Student: The target is a GCN5-related N-acetyltransferase, with this sequence: MKEIEVIHSIRKFNRNYVRSIGLLEKSFLNTGYSLTESHILYIVKEQGKTTATEINKVLNLDEGYLSRIIKKLISNSILTKEKSKDDKRIFKISLTEKGIKEQQKLDDLSSDSVAGIISHLSLPEQEELAHSFNKIMGLLYGE

The starting antibody Fv, with its heavy (HC) and light (LC) chains each numbered sequentially, is: VH: QVQLQESGAEVMKPGASVKISCKATGYYLTSYKVEWMKQRPGGGLEYIGEIYPKDDEIYYNEKFKGKATFTADTSSNTAYMQLSSLTSEDSAVYYCARGYNALDYWGQGTTLTVSS VL: DIELTQSPATLSVTPGDSVSLSCRASQSVDVYLHWYQQKSHEPPRLLIKYADILHSGIPSRFSGSGSGTDFTLSINSVETEDFGMYFCGQSYSLPYTFGGGTKLEIK

Predicted starting complex, target first:
Amino acid sequence: MKEIEVIHSIRKFNRNYVRSIGLLEKSFLNTGYSLTESHILYIVKEQGKTTATEINKVLNLDEGYLSRIIKKLISNSILTKEKSKDDKRIFKISLTEKGIKEQQKLDDLSSDSVAGIISHLSLPEQEELAHSFNKIMGLLYGE
Amino acid sequence: QVQLQESGAEVMKPGASVKISCKATGYYLTSYKVEWMKQRPGGGLEYIGEIYPKDDEIYYNEKFKGKATFTADTSSNTAYMQLSSLTSEDSAVYYCARGYNALDYWGQGTTLTVSS
Amino acid sequence: DIELTQSPATLSVTPGDSVSLSCRASQSVDVYLHWYQQKSHEPPRLLIKYADILHSGIPSRFSGSGSGTDFTLSINSVETEDFGMYFCGQSYSLPYTFGGGTKLEIK
């Protein structure tokens, strides 16, 4: 298979999958959150009390852009920040009680969306698809 | 597939203790909270409390504080509820369920009968 | 604790009828209100989550609406397998609470 054929095949998948998971919509799953915002909330849930630096190790976004999103989420009472007890120049970021509920709702709706995408597949086909994604993760990200 | 399987029906004497198990299959127990509910015959559902096995965070409804004790064994993917100092008021069906907000999977229920 | 009041206590209907079940909260639960069905000798089954989102695998004749304190579960054209108990439950604040239920029975 020629290199150009490999590239086009992957680009074809990307175009279809972006549409399937709703990335062309104004908000993620009609929740009023962007995909990036939803991803930030997931990372903060996983890390607990964390910092913008630690969040960005995962996302690798422009620091100014990330700062603006975090500020927006704080202004909406989804995230909170407080000075670190160990170093008062550092702000720790965590989910508020409202943020925890919103993240759980986003997680639940995300699972429903995937269930919808695969609902026409038999159980063996769903397993084959999951194994194929694991193989992709290994090839692209060393996982 | 996701399933919660509870331990079998129990007949107990007043003053005894019982331990109800809730084994998860099809997912890791550490991924969701485990919620516990009580239902008396002809009655509505009553929330006992929850455990988040990821970090052992526990909440007990004040009504059941001292009555119920939650534990989880992540190696066997099983949550437990112990009920102590049983009385006839504890006779009910007990459910475990999975969730954060909505309870999307429920165990089959464990019928507890406390009689002399 | 947030009290959930369901009405009516019993609905007697003929298959093919359309019905609405009410759940009223003693204070706002935002959209953190969920609907469950319980048939005889079975555990509850989730029907509707977050007030109006149909749970995966639930027939489209079920729908939910509302926010805040007043919520409705609707069944369009009741089928024979729909008879049983219906509960609302809130996850807005601990302790979680449930309504007393509405029994849907054949006329």

Tutor: All structures and effects on binding here come from a model's predictions, with nothing measured in the lab.

Student: What does the first step, LC Y32R/Y50N, do?

Tutor: It is predicted to weaken binding greatly. LC Y32 rests against target K101 and hydrogen-bonds to E102, while LC Y50 lies against target K105 and D108. With both rings gone, the antibody cannot be placed reliably, and either replacement could be responsible. The starting design remains the incumbent, the best so far.

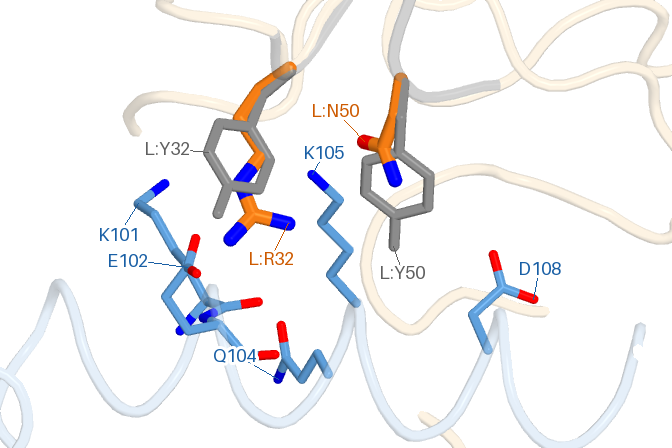
LC Y32R/Y50N is overlaid on the earlier pose near target K101, E102, K105 and D108, with old side chains gray, new ones orange and target residues blue. Only one of the repeated predictions is pictured each time, with dashes for its possible hydrogen bonds; the text follows the consensus of the predictions, so the two can differ.

Student: What about LC S91R?

Tutor: Predicted affinity stays about level. The serine's backbone hydrogen bond to target K101 disappears and the arginine finds no lasting partner, while HC Y100 gains contact with target D107. These changes may offset each other, and the incumbent stays.

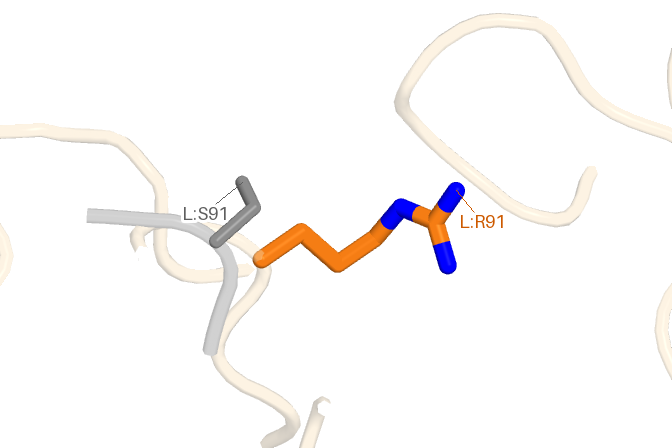
The LC S91R replacement is shown in close-up.

Student: How does HC N101L with LC I53A fare?

Tutor: The pair is expected to enhance affinity. In CDR-H3, HC N101 only grazes target K101, Q104 and K105, whereas leucine packs against K101 and Q104. Lysine and glutamine have hydrocarbon stretches beneath their polar tips, which plausibly suit a nonpolar neighbor. LC I53A gives up most of a contact with target L109, so leucine seems the likelier contributor, though this step doesn't isolate it. Both replacements carry forward.

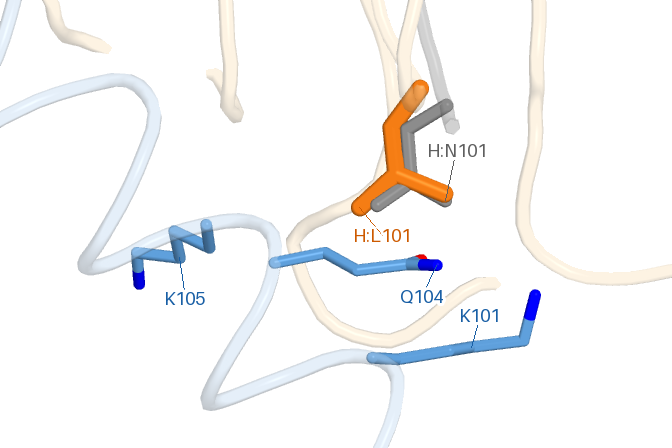
HC N101L is shown beside target K101, Q104 and K105.

Student: And LC D30G/Y92T?

Tutor: The predicted effect is roughly neutral. Glycine removes a negative charge from LC position 30, near the likewise negative target E102, and LC T92 keeps the tyrosine's backbone hydrogen bond to target K101. Easing that repulsion brings no evident gain in this pairing, so neither replacement is kept.

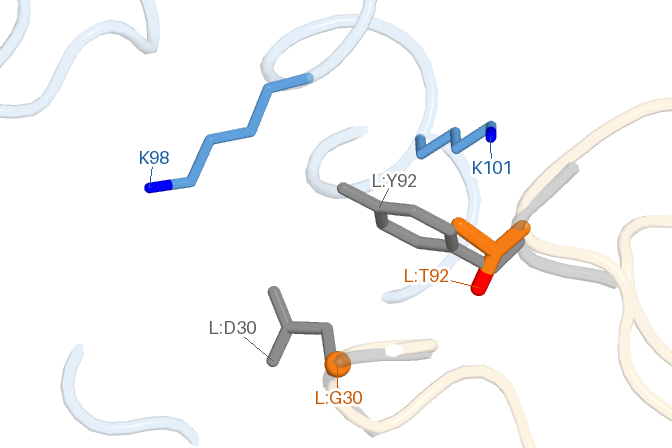
LC D30G/Y92T appears with target K98 and K101.

Student: What happens with LC Y50Q?

Tutor: Predicted affinity falls sharply. In the incumbent, this CDR-L2 tyrosine lies across target K105, D108 and L109 and hydrogen-bonds to D108. With glutamine, no dependable binding arrangement emerges. Glutamine can form hydrogen bonds too, so the broad ring is probably what it fails to replace. The tyrosine stays.

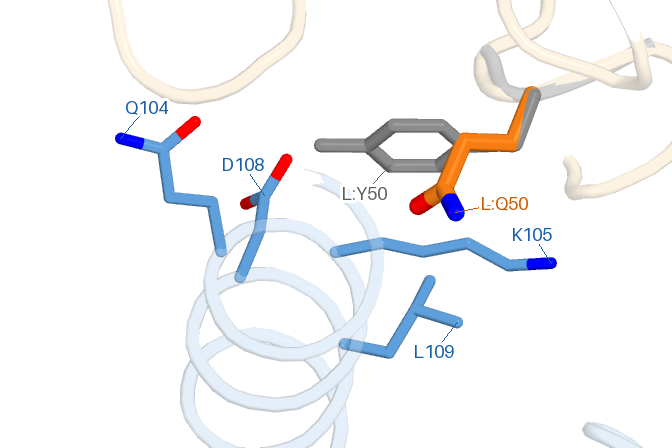
LC Y50Q is superimposed on the earlier pose beside target K105, D108 and L109.

Student: What comes of HC Y100R/L101N?

Tutor: That variant is predicted to bind far worse and is dropped. In the incumbent, HC Y100 contacts target Q104, and HC L101 contacts target K101 and Q104; the variant's placement is too uncertain to read. The starting design accommodates asparagine at HC 101, which casts suspicion on the arginine without proving it responsible.

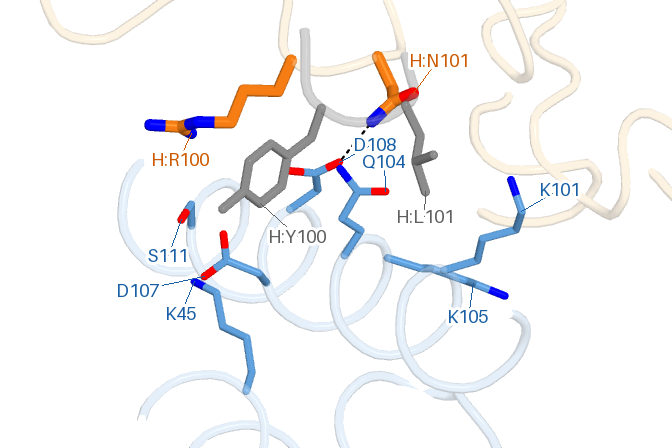
HC Y100R/L101N is shown near target K101, Q104, D107 and D108.

Student: And LC Y50D/A53Q?

Tutor: The predicted effect is strongly negative, so the incumbent holds. LC A53 has only a glancing contact with target L109 to lose, but LC Y50 has its packing and its bond to target D108. Aspartate might also repel D108, although there is no trustworthy structure to confirm that.

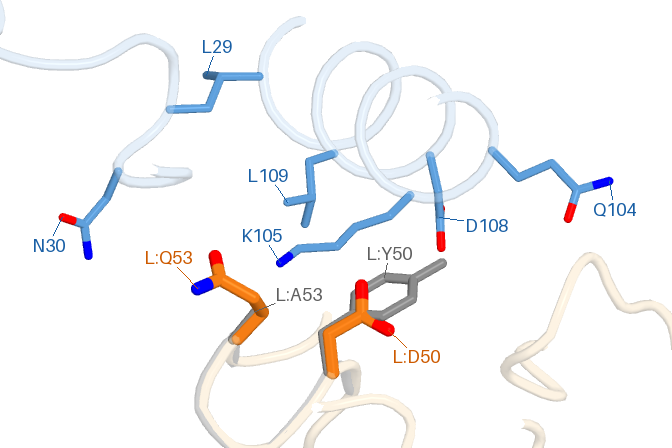
LC Y50D/A53Q is overlaid on the earlier pose near target K105, D108 and L109.

Student: What does HC L101W do?

Tutor: It is expected to reduce affinity. Tryptophan still packs against target K101 and Q104 and adds a hydrogen bond to Q104, while HC Y100 gains contact with target D108. The contacts don't explain the decline, though the bulky ring may fit awkwardly. Leucine is retained.

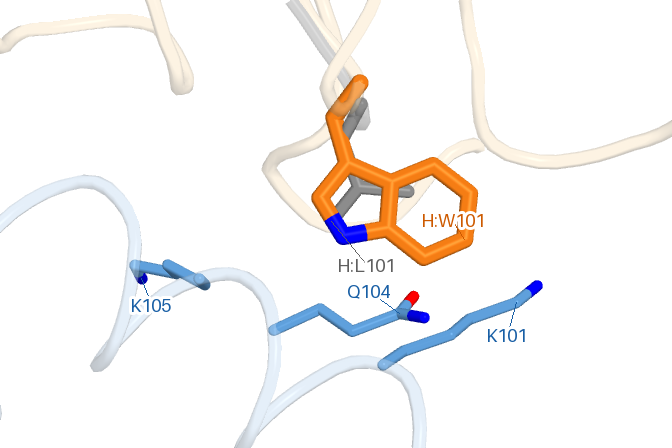
HC L101W appears alongside target K101, Q104 and K105.

Student: How about HC V34M with LC Y92D?

Tutor: Predicted affinity rises, making this the new incumbent. In CDR-L3, aspartate preserves the backbone hydrogen bond to target K101 and adds a salt bridge to that lysine's positive tip. HC position 34, in CDR-H1, has no consistent target contact as valine or methionine. The charge pairing is the natural explanation, but an indirect contribution from methionine can't be excluded.

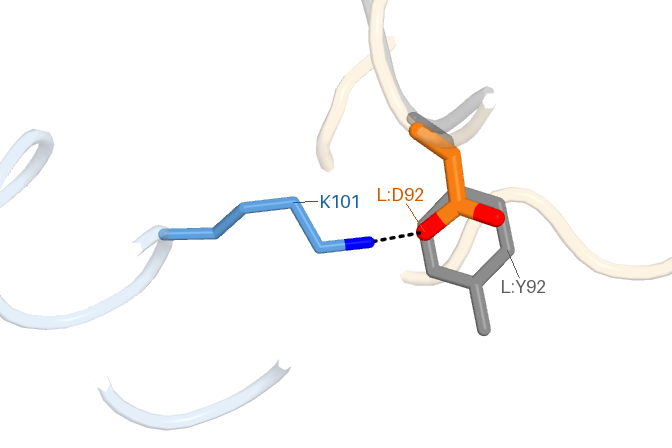
LC Y92D is shown with target K101.

Student: What is the effect of LC V31S?

Tutor: It is predicted to strengthen binding. Valine in this CDR-L1 position only brushes target K105, whereas serine hydrogen-bonds to it, and HC L101 now packs against that lysine too. A small hydroxyl group seems to suit its charged end better than valine's methyl groups do. Serine joins the incumbent.

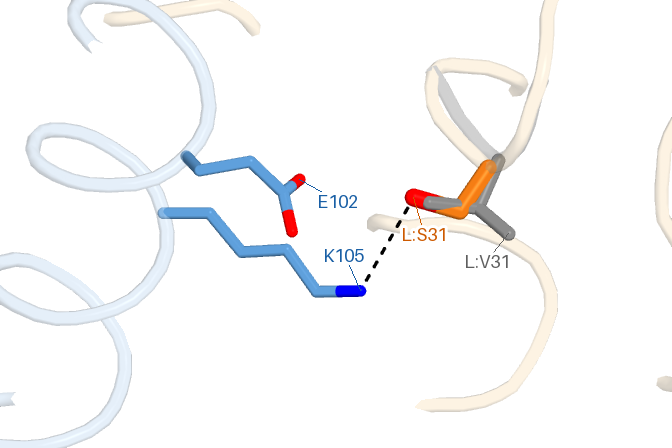
LC V31S is shown near target E102 and K105.

Student: And LC S91E?

Tutor: Here predicted affinity falls. LC S91 now makes only faint contact with target K101. Glutamate gains a backbone hydrogen bond to it but no salt bridge, and HC L101 loses its packing on that lysine. The lost packing may outweigh the new bond, and serine stays.

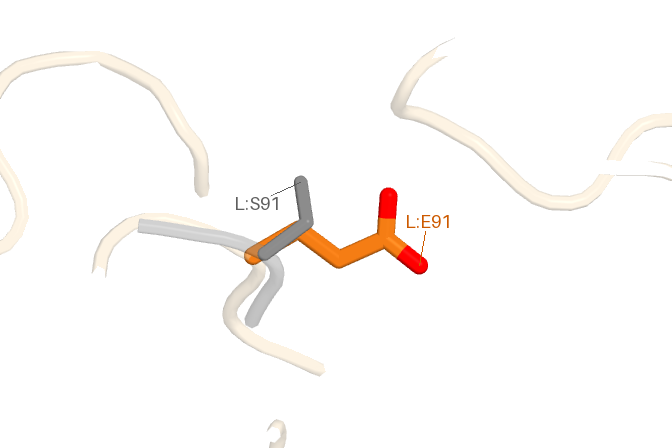
The LC S91E replacement is seen up close.

Student: What about HC L101D with LC S31W?

Tutor: Together they are expected to reduce affinity severely, and neither is kept. They remove the leucine lying against target K101, Q104 and K105, along with the serine bonded to K105, and no convincing complex results. Lost nonpolar contact and crowding by tryptophan are both plausible causes.

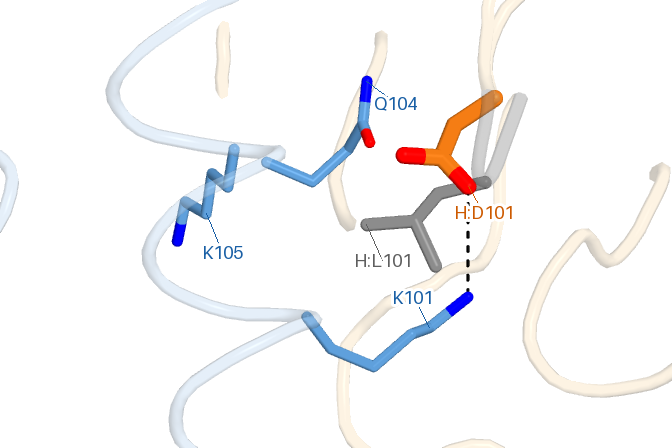
HC L101D appears with target K101, Q104 and K105.

Student: How does LC K49N/S91W turn out?

Tutor: It is predicted to bind worse. LC K49, a framework residue, forms salt bridges with target D108 and D112, while asparagine merely skims L109. Tryptophan at LC 91 finds no stable contact. HC Y100 also shifts from target Q104 and D107 to S111, and HC L101 picks up target D108. Losing the salt bridges probably matters, though either replacement could drive the rearrangement. The incumbent stands.

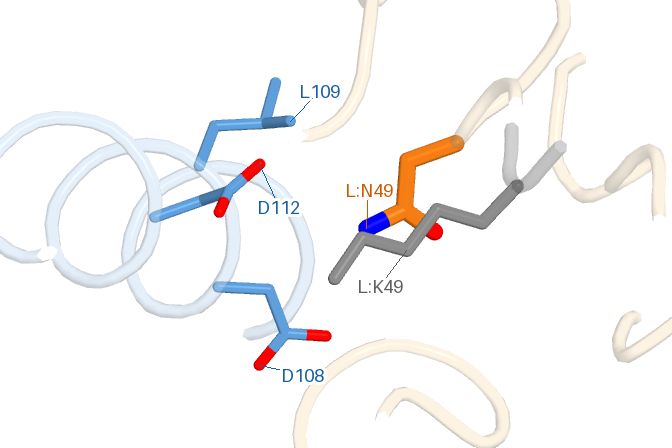
LC K49N is shown beside target D108, L109 and D112.

Student: And HC Y100F with LC D92L?

Tutor: The predicted effect is negative. By now HC Y100 packs against target Q104, D107 and D108 and hydrogen-bonds to D107; phenylalanine, lacking the hydroxyl, keeps only Q104. LC L92 retains the backbone bond to target K101 but cannot form the salt bridge. LC S91 gains a backbone bond to that lysine, apparently too little to compensate. Either loss could matter, and the pair is set aside.

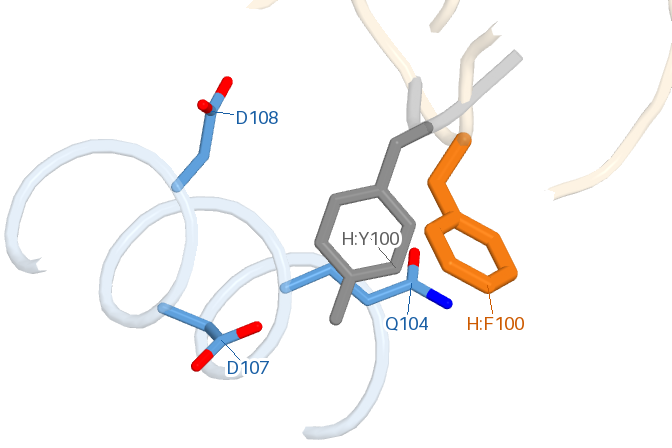
HC Y100F appears next to target Q104, D107 and D108.

Student: What does HC L101V with LC S91G give?

Tutor: Predicted affinity falls, leaving the incumbent in place. The shorter valine reaches target Q104 but no longer packs against K101 or K105. Glycine, like serine, hardly meets target K101, and LC Y32 loses its hydrogen bond to the backbone of target E102. Valine's reduced reach is a reasonable explanation, though glycine might also loosen its loop.

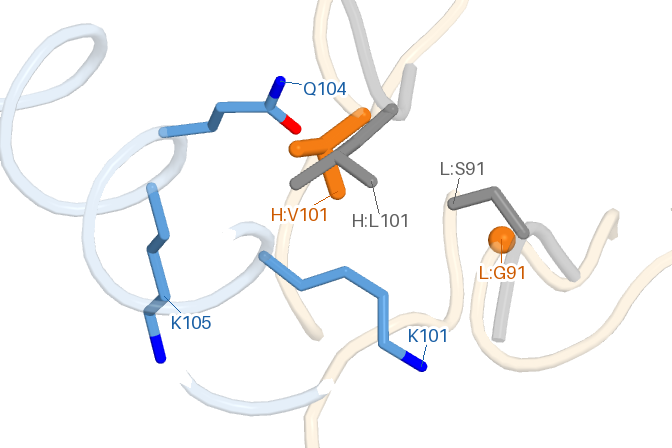
HC L101V and LC S91G are shown with target K101, Q104 and K105.

Student: What about HC Y100Q with LC Y50P?

Tutor: This step is predicted to weaken binding drastically and is discarded. It removes two rings that together cover target Q104, K105, D107, D108 and L109, plus their hydrogen bonds to both aspartates. Proline may also distort CDR-L2, but the modelled complex is too uncertain to say.

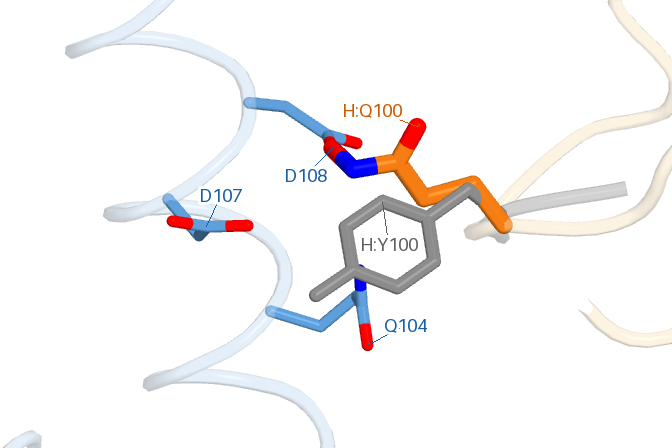
HC Y100Q is shown near target Q104, D107 and D108.

Student: And LC Y50G?

Tutor: The variant is predicted to bind much worse. Glycine has no side chain to cover target K105, D108 and L109 or to replace the hydroxyl's bond to D108, and the antibody finds no well-defined position. This again suggests that the tyrosine is an anchor, and the incumbent keeps it.

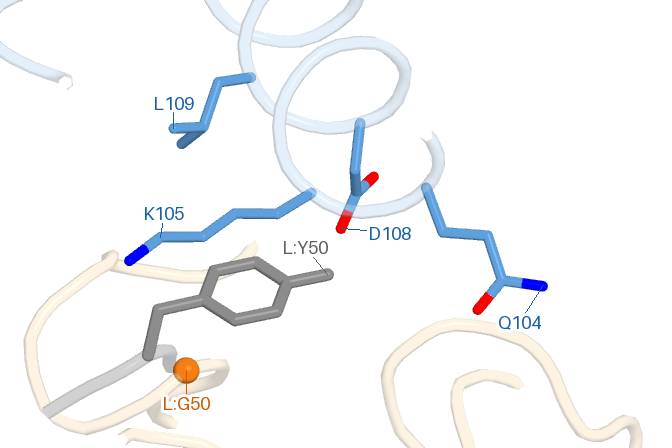
LC Y50G is superimposed on the earlier pose beside target K105, D108 and L109.

Student: Which design comes out best overall?

Tutor: The one carrying HC V34M/N101L and LC V31S/I53A/Y92D. It is predicted to bind far better than the starting design, with moderate confidence in its modelled interface. Its sequence is: VH: QVQLQESGAEVMKPGASVKISCKATGYYLTSYKMEWMKQRPGGGLEYIGEIYPKDDEIYYNEKFKGKATFTADTSSNTAYMQLSSLTSEDSAVYYCARGYLALDYWGQGTTLTVSS VL: DIELTQSPATLSVTPGDSVSLSCRASQSVDSYLHWYQQKSHEPPRLLIKYADALHSGIPSRFSGSGSGTDFTLSINSVETEDFGMYFCGQSDSLPYTFGGGTKLEIK

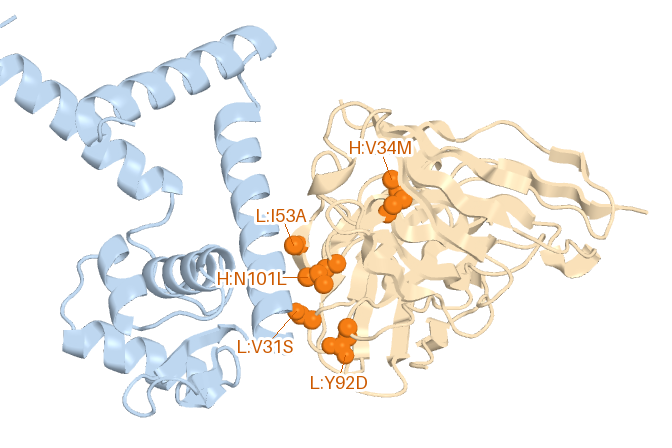
The whole final complex shows the target in pale blue and the binder in pale orange, with side chains that differ from the start as orange spheres.

Student: So what does this target want from a binder?

Tutor: The predictions favor packing along the target's helical surface from K101 to D112, with matching polar partners around it. They most clearly favor tyrosine at LC 50, over target K105, D108 and L109. They also favor tyrosine at HC 100, bonded to target D107, and a medium-sized nonpolar leucine at HC 101, against target K101, Q104 and K105.

Around that core, the preferred design has LC Y32 meeting target K101 and E102, a small hydrogen-bonding serine at LC 31 for target K105, an aspartate at LC 92 for target K101, and a lysine at LC 49 for target D108 and D112. Support for HC 100 and LC 32, 49 and 92 comes from paired replacements, so it is less direct.

The predictions argue against removing the interface tyrosines, giving up the salt bridges or enlarging HC 101 to tryptophan, and no replacement tried at LC 91 improves on serine. An added hydrogen bond looks most promising when it comes from a small side chain that leaves the existing packing intact.